# Substitutions in a nanobody designed against a hemerythrin-like protein

The surface covered by the nanobody was a largely helical face of a hemerythrin-like domain-containing protein from a hydrothermal vent metagenome, together with an adjoining loop. The structures and outcomes below are model predictions, plausible but untested by experiment.

Target sequence: MGNIDKLKQHHIDIKKIAEDMYGHLDEKALSRNATEVRSLMTSVGGKLLVHLSGENSNVYPPLLASEDPAVKATAEKFQKEIEEVKAALASYTGNWPTAASIEGKPAEFIDETKKVFALLTERMAREDKELYTLLPAEDAQPQ

Starting nanobody: QVQLQESGGGLVQAGGSLRLSCAASGNIFRINAMGWYRQAPGKEREFVAAIDIEGIPAYADSVKGRFTISRDNAKNTVYLQMNSLKPEDTAVYYCASVWGDYWGQGTQVTVSS

In silico complex, binder last:
């Protein structure tokens, strides 16, 4: 599996965890026990760290070094925009650092979770369609 | 400067156990979830386990039930107890902050068949 295919697989895996998390967004259940949701939040974070590391190693360096000004400009735009996504994720994890914090305000947690994962899902779709397509094909077909 | 130092790797037979440690310098430990990642030769780095500041763990499916992550906040240390080890667990294991840019240098775990 080439580097781009691995990055796309990360998107699939993260979406699966997000879907599992959405299945736990019940206000009454969360007010009683948010431990599983906290664990899922930590899992998403763990997988995102691997994913971002792969992008920083395999996506941005060749695109930012491109002699095509349009390719370089797109990579710079995506790199700048990811800082906003990272800031939203940092704020989200900072607001909900413990299961008790979620149990105390489950409706607010549900609302913020939906917003953050919609942002993340939209970002991943744009990466698949607009960013990764700028990289040269990793396979030798047809040579 | 924040530094993460892994230790406890080594060679072990399949079915055996190892305990990895990750000592963190600085205050990053208190505000971030800490995690373990691994990279086998020719493979991508993958998530293994993480533990939040409250001690709630998360595990990759491939290690759930066999590995246990824990933390000692007084020592700024995260542990990974690895039981029932398999040859496919052979990798360099890295400690990292889940939401930060800090990685350790890695410790080799080799599981012989």
């Amino acid at each position: 599996m080439g580097n781009i295919d691995k990055l796309k697989q990360h998107h699939i895996d993260i979406k699966k965890i997000a879907e599992d998390m959405y299945g736990h967004l019940d206000e009454k259940a969360l007010s009683r026990n948010a431990t599983e949701v906290r664990s899922l939040m930590t899992s998403v974070g763990g997988k995102l760290l691997v994913h971002l590391s792969g992008e920083n190693s395999n996506v941005y360096p060749p695109l930012l070094a491109s002699e095509d000004p349009a390719v370089k400009a797109t990579a710079e735009k995506f790199q700048k925009e990811i800082e906003e996504v990272k800031a939203a994720l940092a704020s989200y994890t900072g607001n909900w650092p413990t299961a008790a914090s979620i149990e105390g305000k489950p409706a607010e947690f549900i609302d913020e979770t939906k917003k953050v994962f919609a942002l993340l899902t939209e970002r991943m779709a744009r990466e698949d369609k607009e960013l990764y397509t700028l990289l040269p094909a990793e396979d030798a077909q047809p040579q | 400067q924040v530094q993460l130092q892994e230790s406890g790797g080594g060679l072990v037979q399949a079915g055996g156990s190892l305990r990895l440690s990750c000592a963190a310098s600085g205050n990053i430990f208190r505000i971030n979830a800490m995690g373990w990642y691994r990279q086998a030769p020719g493979k991508e780095r993958e998530f293994v386990a993480a533990i939040d500041i409250e001690g709630i763990p998360a595990y990759a499916d491939s290690v759930k039930g066999r590995f246990t992550i824990s933390r000692d906040n007084a020592k700024n240390t995260v542990y990974l107890q690895m039981n029932s080890l398999k040859p496919e667990d052979t990798a360099v294991y890295y400690c990292a902050s889940v939401w930060g840019d800090y990685w350790g240098q890695g410790t080799q775990v080799t599981v012989s068949s």

Numbering is sequential along each chain rather than by an antibody scheme. All substitutions were in the nanobody, and each mutant was compared with its parent sequence, the best design up to that point.

## 1. P57V/V98L/W99Y

In CDR2, the Pro57 backbone hydrogen-bonded to target Ser39. In CDR3, Val98 lay against target Gly45, and Trp99 against target Gly45, Leu89 and Thr93. Predicted affinity decreased following P57V/V98L/W99Y. Val57 and Leu98 preserved their predecessors' contacts, but Tyr99 found no stable partner. That loss may have mattered, although no substitution was isolated.

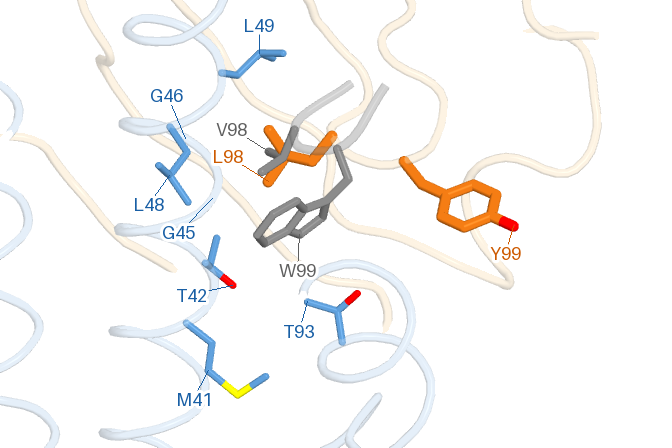
W99Y and V98L near target Gly45, Leu49 and Thr93, with old side chains gray, new ones orange and target residues blue. Each close-up shows one of several predicted models, with close polar atoms joined by dashes; a bond that most other predictions lack is treated as absent in the text.

## 2. D52E/P57N/W99T

Asp52 in CDR2 formed a salt bridge with target Arg38, Pro57 bonded to target Ser39, and Trp99 covered the patch around target Leu89. The expectation was that D52E/P57N/W99T would greatly weaken binding. The mutant could not be placed reliably on the target. Threonine offers far less nonpolar surface than tryptophan, which is one possible cause.

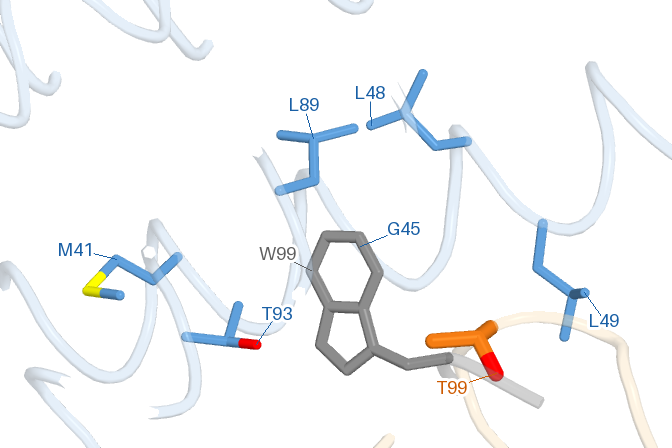
W99T, overlaid on the parent's pose, near target Gly45, Leu89 and Thr93.

## 3. P57R/A58G

Pro57 bonded to target Ser39, while neighbouring Ala58 rested on target Ser39, Thr42 and Ser43. The P57R/A58G variant looked like a much worse binder in the model. Arg57 kept the backbone bond, but Gly58 only grazed the helix. Phe47 gained target Lys47, while Asp52, Glu54 and Ile56 each lost contacts. Removing proline and adding glycine may have loosened CDR2.

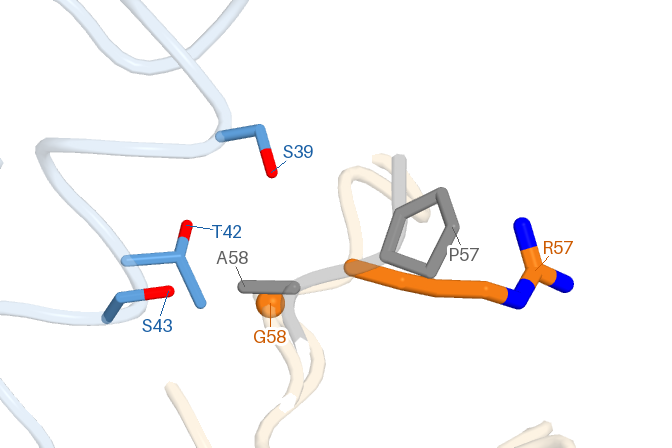
A58G and P57R beside target Ser39, Thr42 and Ser43.

## 4. D52S/G100R

Asp52 paired with target Arg38, and Gly100 in CDR3 only brushed target Leu49. The D52S/G100R mutant was predicted to bind far less avidly than the parent sequence. No dependable binding mode emerged, so the cost of shrinking position 52 could not be separated from that of replacing glycine with a long, charged side chain.

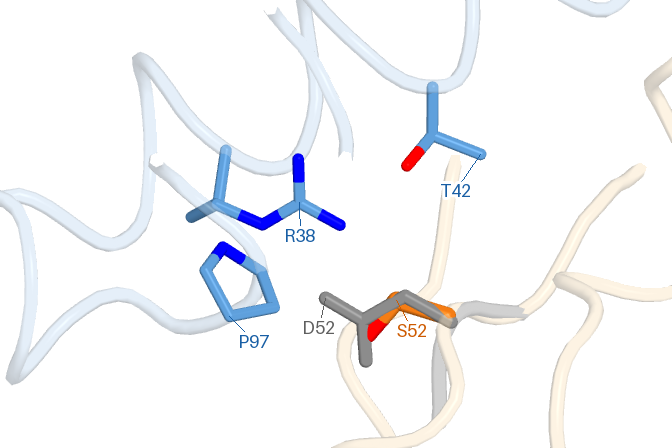
D52S, overlaid on the parent's pose, near target Arg38, Thr42 and Pro97.

## 5. W99F

Trp99 spanned target Gly45, Leu89 and Thr93. Computed affinity fell following W99F. Phe99 retained Gly45 and Thr93 but no longer reached Leu89, suggesting that, in this parent, the larger ring was useful for covering that hydrophobic side chain.

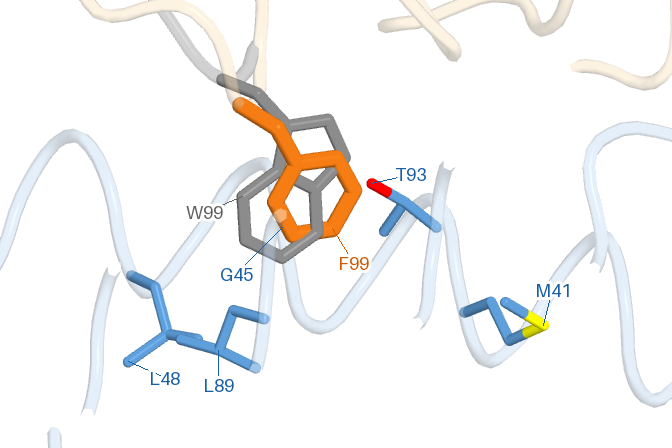
W99F near target Gly45, Leu89 and Thr93.

## 6. A58V/V98F/G100E

Ala58 sat on target Ser39, Thr42 and Ser43, Val98 met target Gly45, and Gly100 lay at the edge of target Leu49. The forecast was that A58V/V98F/G100E would sharply weaken binding. The model settled on no trustworthy arrangement. Crowding by Phe98 or a charge near Leu49 were conceivable causes, but neither was tested alone.

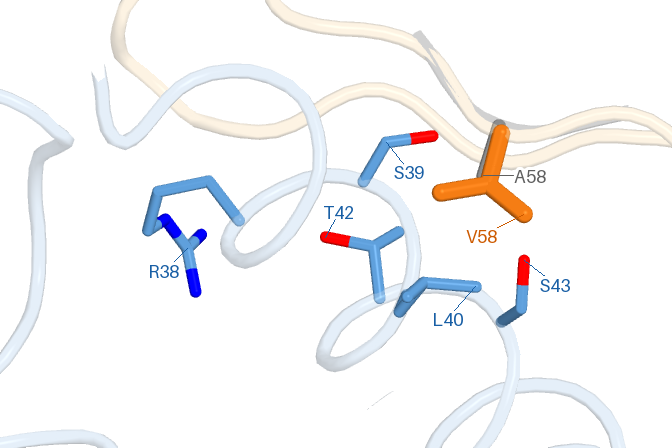
A58V, overlaid on the parent's pose, near target Ser39, Thr42 and Ser43.

## 7. I56V/V98T

Ile56 in CDR2 lay across target Thr35, Arg38 and Ser39, and Val98 touched target Gly45. The I56V/V98T variant appeared, by prediction, a poorer binder than the parent sequence. Val56 lost Arg38, Thr98 kept Gly45, and nanobody Ile53 picked up target Thr98. Both substitutions reduced nonpolar surface, a plausible shared cost.

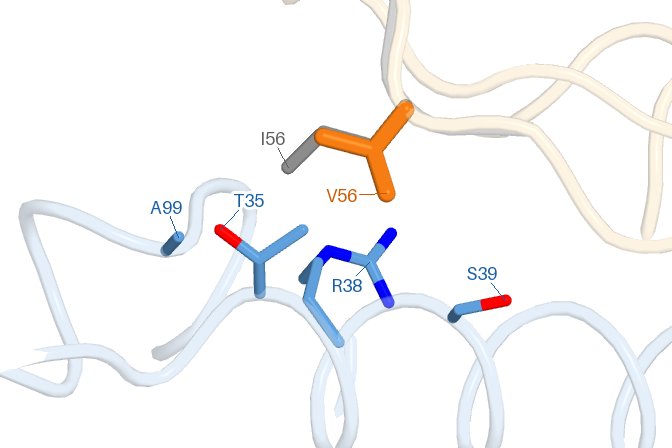
I56V beside target Thr35, Arg38 and Ser39.

## 8. I51L/V98R

Ile51 in CDR2 made marginal contact with target Thr42, and Val98 rested on target Gly45. The I51L/V98R mutant was expected to bind less avidly. Leu51 held no lasting contact, Arg98 hydrogen-bonded to target Thr93, and Ile53 gained target Pro97. Trp99, however, lost Gly45 and Thr93, so the arginine may have displaced its aromatic neighbour.

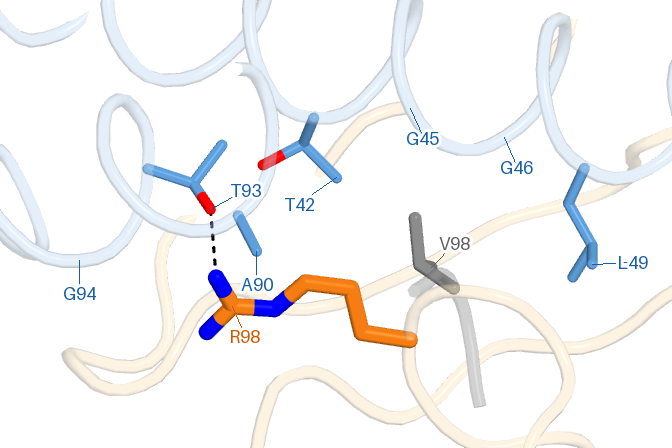
V98R near target Gly45, Leu49 and Thr93.

## 9. E54D/W99F

Glu54 in CDR2 lay against Thr98 in the target's loop and hydrogen-bonded to the backbone of target Ala99. Nanobody Trp99 covered target Gly45, Leu89 and Thr93. Modelled affinity declined following E54D/W99F. Asp54 preserved the glutamate's contacts, and Asp101 gained a salt bridge with target Lys86. Phe99 again missed Leu89, and W99F alone could account for the decline.

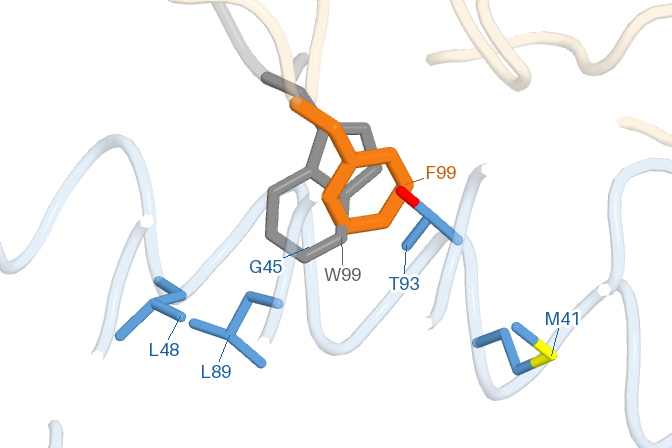
W99F near target Met41, Gly45, Leu89 and Thr93.

## 10. F29E/W99Y/D101W

Neither Phe29 in CDR1 nor Asp101 in CDR3 engaged the target consistently, whereas Trp99 touched target Gly45, Leu89 and Thr93. The prediction was that F29E/W99Y/D101W would strengthen binding, and it became the parent sequence.

Trp101 lay against target Leu48, Leu49, Leu52, Lys86 and Leu89 and hydrogen-bonded to the Lys86 backbone. Tyr99 kept the tryptophan's partners, added target Met41, and bonded to the Met41 and Gly45 backbones. Glu29 remained unengaged. Elsewhere, Asn32 bonded to the backbone of target Pro97, and Ala58 lost target Ser43. Burial of the leucine cluster was an attractive explanation, especially since W99Y had not engaged in mutant 1, but no substitution could be credited individually.

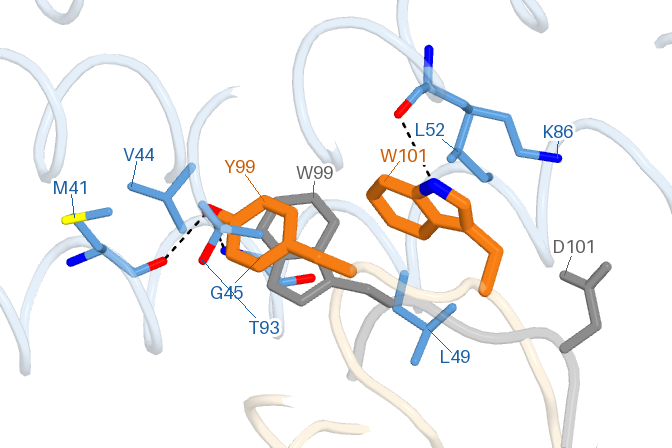
W99Y and D101W near target Met41, Gly45, Leu49, Leu52 and Lys86.

## 11. E54D

Glu54 contacted target Thr98 and the backbone of target Ala99. The E54D variant looked neither better nor worse as a predicted binder, and it was not retained. The shorter Asp54 kept Thr98 but lost the hydrogen bond, which therefore seemed dispensable while the acidic group remained.

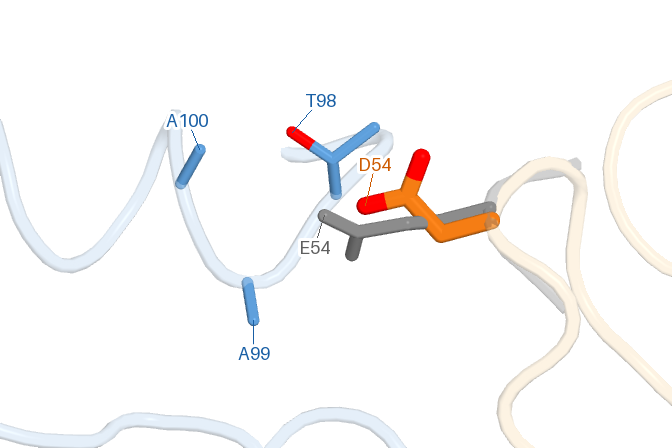
E54D beside target Thr98, Ala99 and Ala100.

## 12. Y99L

Tyr99 touched target Met41, Gly45, Leu89 and Thr93, with hydrogen bonds to the target backbone. The Y99L mutant was expected to bind about as avidly as the parent sequence, which was kept. Leu99 touched only Gly45. Asn32 lost its bond to target Pro97, Trp101 lost target Leu48 and its Lys86 bond, and Glu44 gained target Lys6. The contacts did not explain this tolerance, though Trp101 may have reduced the dependence on position 99.

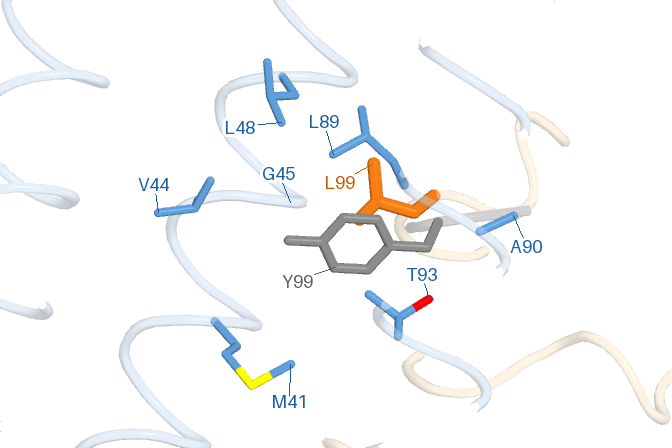
Y99L near target Met41, Gly45, Leu89 and Thr93.

## 13. D52G/S97D/Y99G

Asp52 paired with target Arg38, Ser97 in CDR3 skimmed target Leu49, and Tyr99 lay between target Met41 and Leu89. Predicted affinity dropped steeply following D52G/S97D/Y99G. No credible complex was obtained. Stripping interface side chains from both loops while adding charge near a leucine was probably too disruptive in combination.

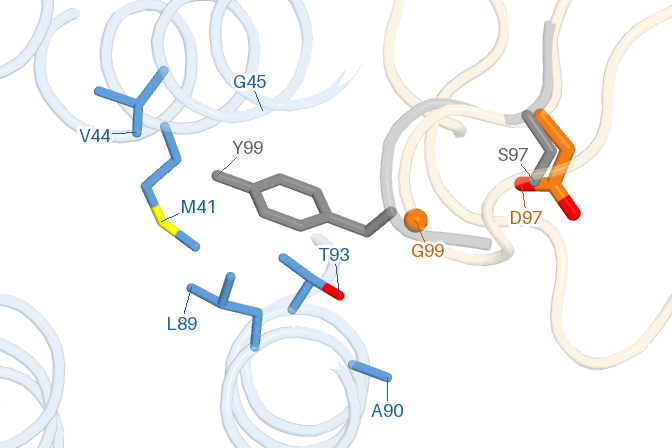
Y99G and S97D near target Gly45, Leu89 and Thr93.

## 14. E54Y

Glu54 met the target at Thr98 and the Ala99 backbone. The expectation was that E54Y would severely weaken binding. This substitution alone left the nanobody without a well-defined position on the target. Since aspartate had been tolerated, the site probably favored a negative charge, had little room for a ring, or both.

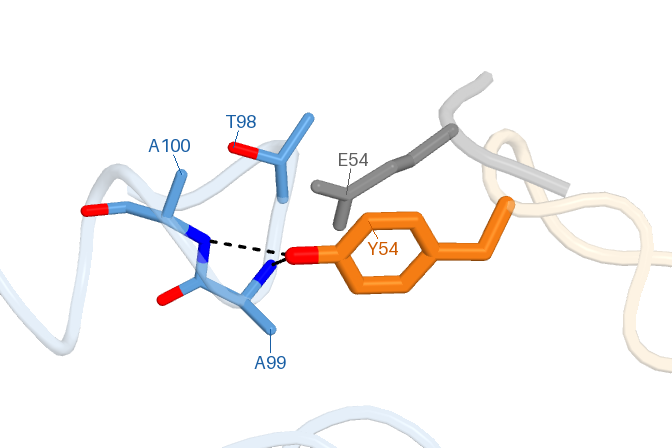
E54Y beside target Thr98, Ala99 and Ala100.

## 15. D52T

Asp52 lay against target Arg38 and formed a salt bridge with it. The D52T variant looked like a better binder in the model and became the parent sequence. Thr52 kept the contact without the charge, and Glu54 now formed a salt bridge with Arg38. Threonine may have fitted against the arginine while leaving ion pairing to Glu54. Glutamate, serine and glycine had been tried here only alongside other substitutions.

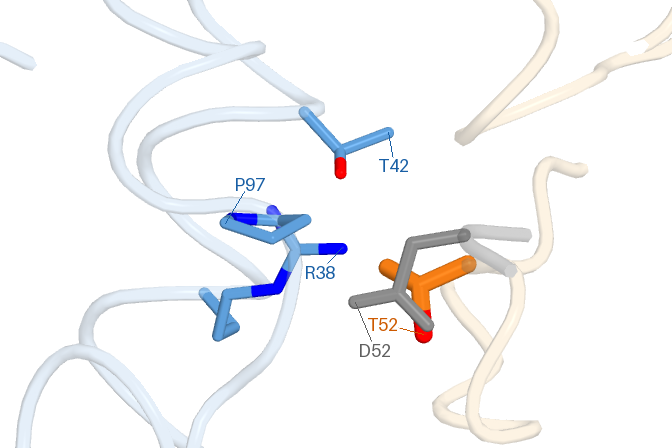
D52T near target Arg38, Thr42 and Pro97.

## 16. A33Y/E54Q

Ala33 in CDR1 scarcely reached target Thr42, while Glu54 engaged target Arg38, Thr98 and Ala99. The A33Y/E54Q mutant was predicted to bind much less avidly. Tyr33 lay against and hydrogen-bonded to target Arg38 and Thr93, and also bonded to the Thr93 and Trp96 backbones. Gln54 kept only Thr98. Loss of the salt bridge may have outweighed the new bonds, although strain from the tyrosine could not be excluded.

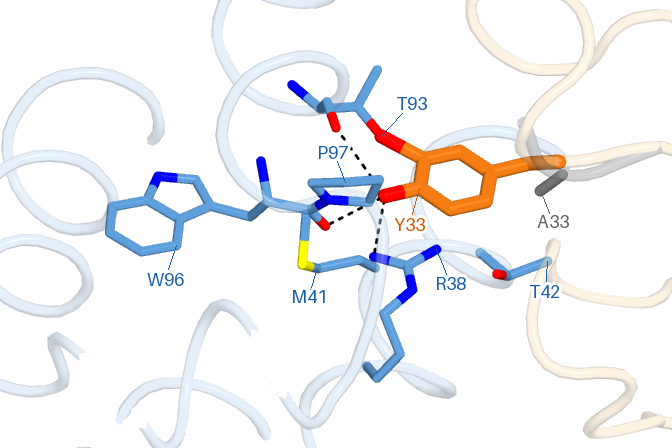
A33Y near target Arg38, Thr93 and Trp96.

## 17. A58V/G100S

In this parent, neither Ala58 nor Gly100 held a persistent target contact. Predicted affinity increased following A58V/G100S, and both substitutions were kept. Val58 settled against target Ser39 and Thr42, while Ser100 made no stable contact. The larger valine plausibly closed a gap against the helix, but an effect of serine on CDR3 shape remained possible. A58V had also been present in mutant 6, with a different parent and different accompanying substitutions.

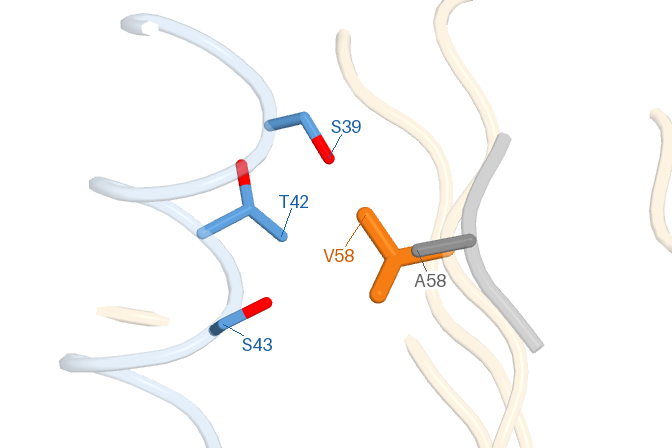
A58V beside target Ser39, Thr42 and Ser43.

## The best design and what the predictions favor

Mutant 17, carrying F29E/D52T/A58V/W99Y/G100S/D101W, was the best overall. Its interface was modelled with confidence, and its predicted binding was far better than that of the starting nanobody.

Final nanobody: QVQLQESGGGLVQAGGSLRLSCAASGNIERINAMGWYRQAPGKEREFVAAITIEGIPVYADSVKGRFTISRDNAKNTVYLQMNSLKPEDTAVYYCASVYSWYWGQGTQVTVSS

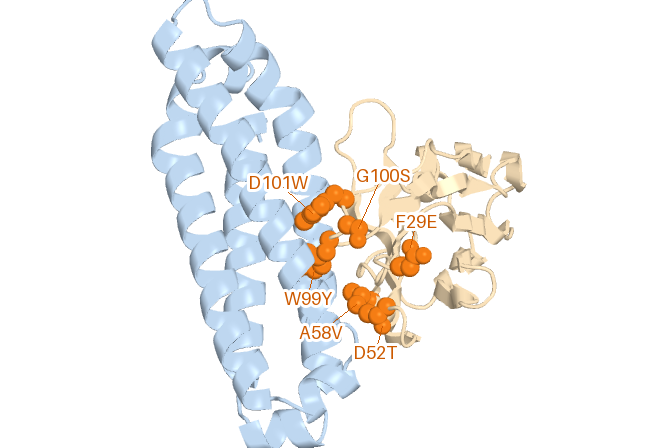
The final complex, with the target pale blue, the nanobody pale orange and side chains that differ from the start as orange spheres.

On the target's leucine-rich patch, the predictions favored hydrophobic cover from CDR3. Nanobody Trp101 spanned target Leu48, Leu49, Leu52 and Leu89, with compact Val98 against target Gly45 and Leu49. Position 99 suited tryptophan over phenylalanine initially, and accepted tyrosine or leucine once Trp101 was present. Framework Tyr37 and Trp103 also covered target Leu49, and Glu44 bonded to target His10, but these were never varied.

Around target Arg38, the predictions favored threonine over aspartate at nanobody position 52 and an acidic residue at 54, with Asn32 bonding to the arginine and target Pro97. Aliphatic Ile56 and Val58 covered the helix from target Thr35 to Thr42.

The clearest changes to avoid were tyrosine at position 54 and, in the starting context, phenylalanine at 99. Glycine at interface positions, bulky residues at 98, charges at 97 or 100, and glutamine at 54 also accompanied weaker predicted binding, though only in combinations. Additional hydrogen bonds were not by themselves a sign of a better design.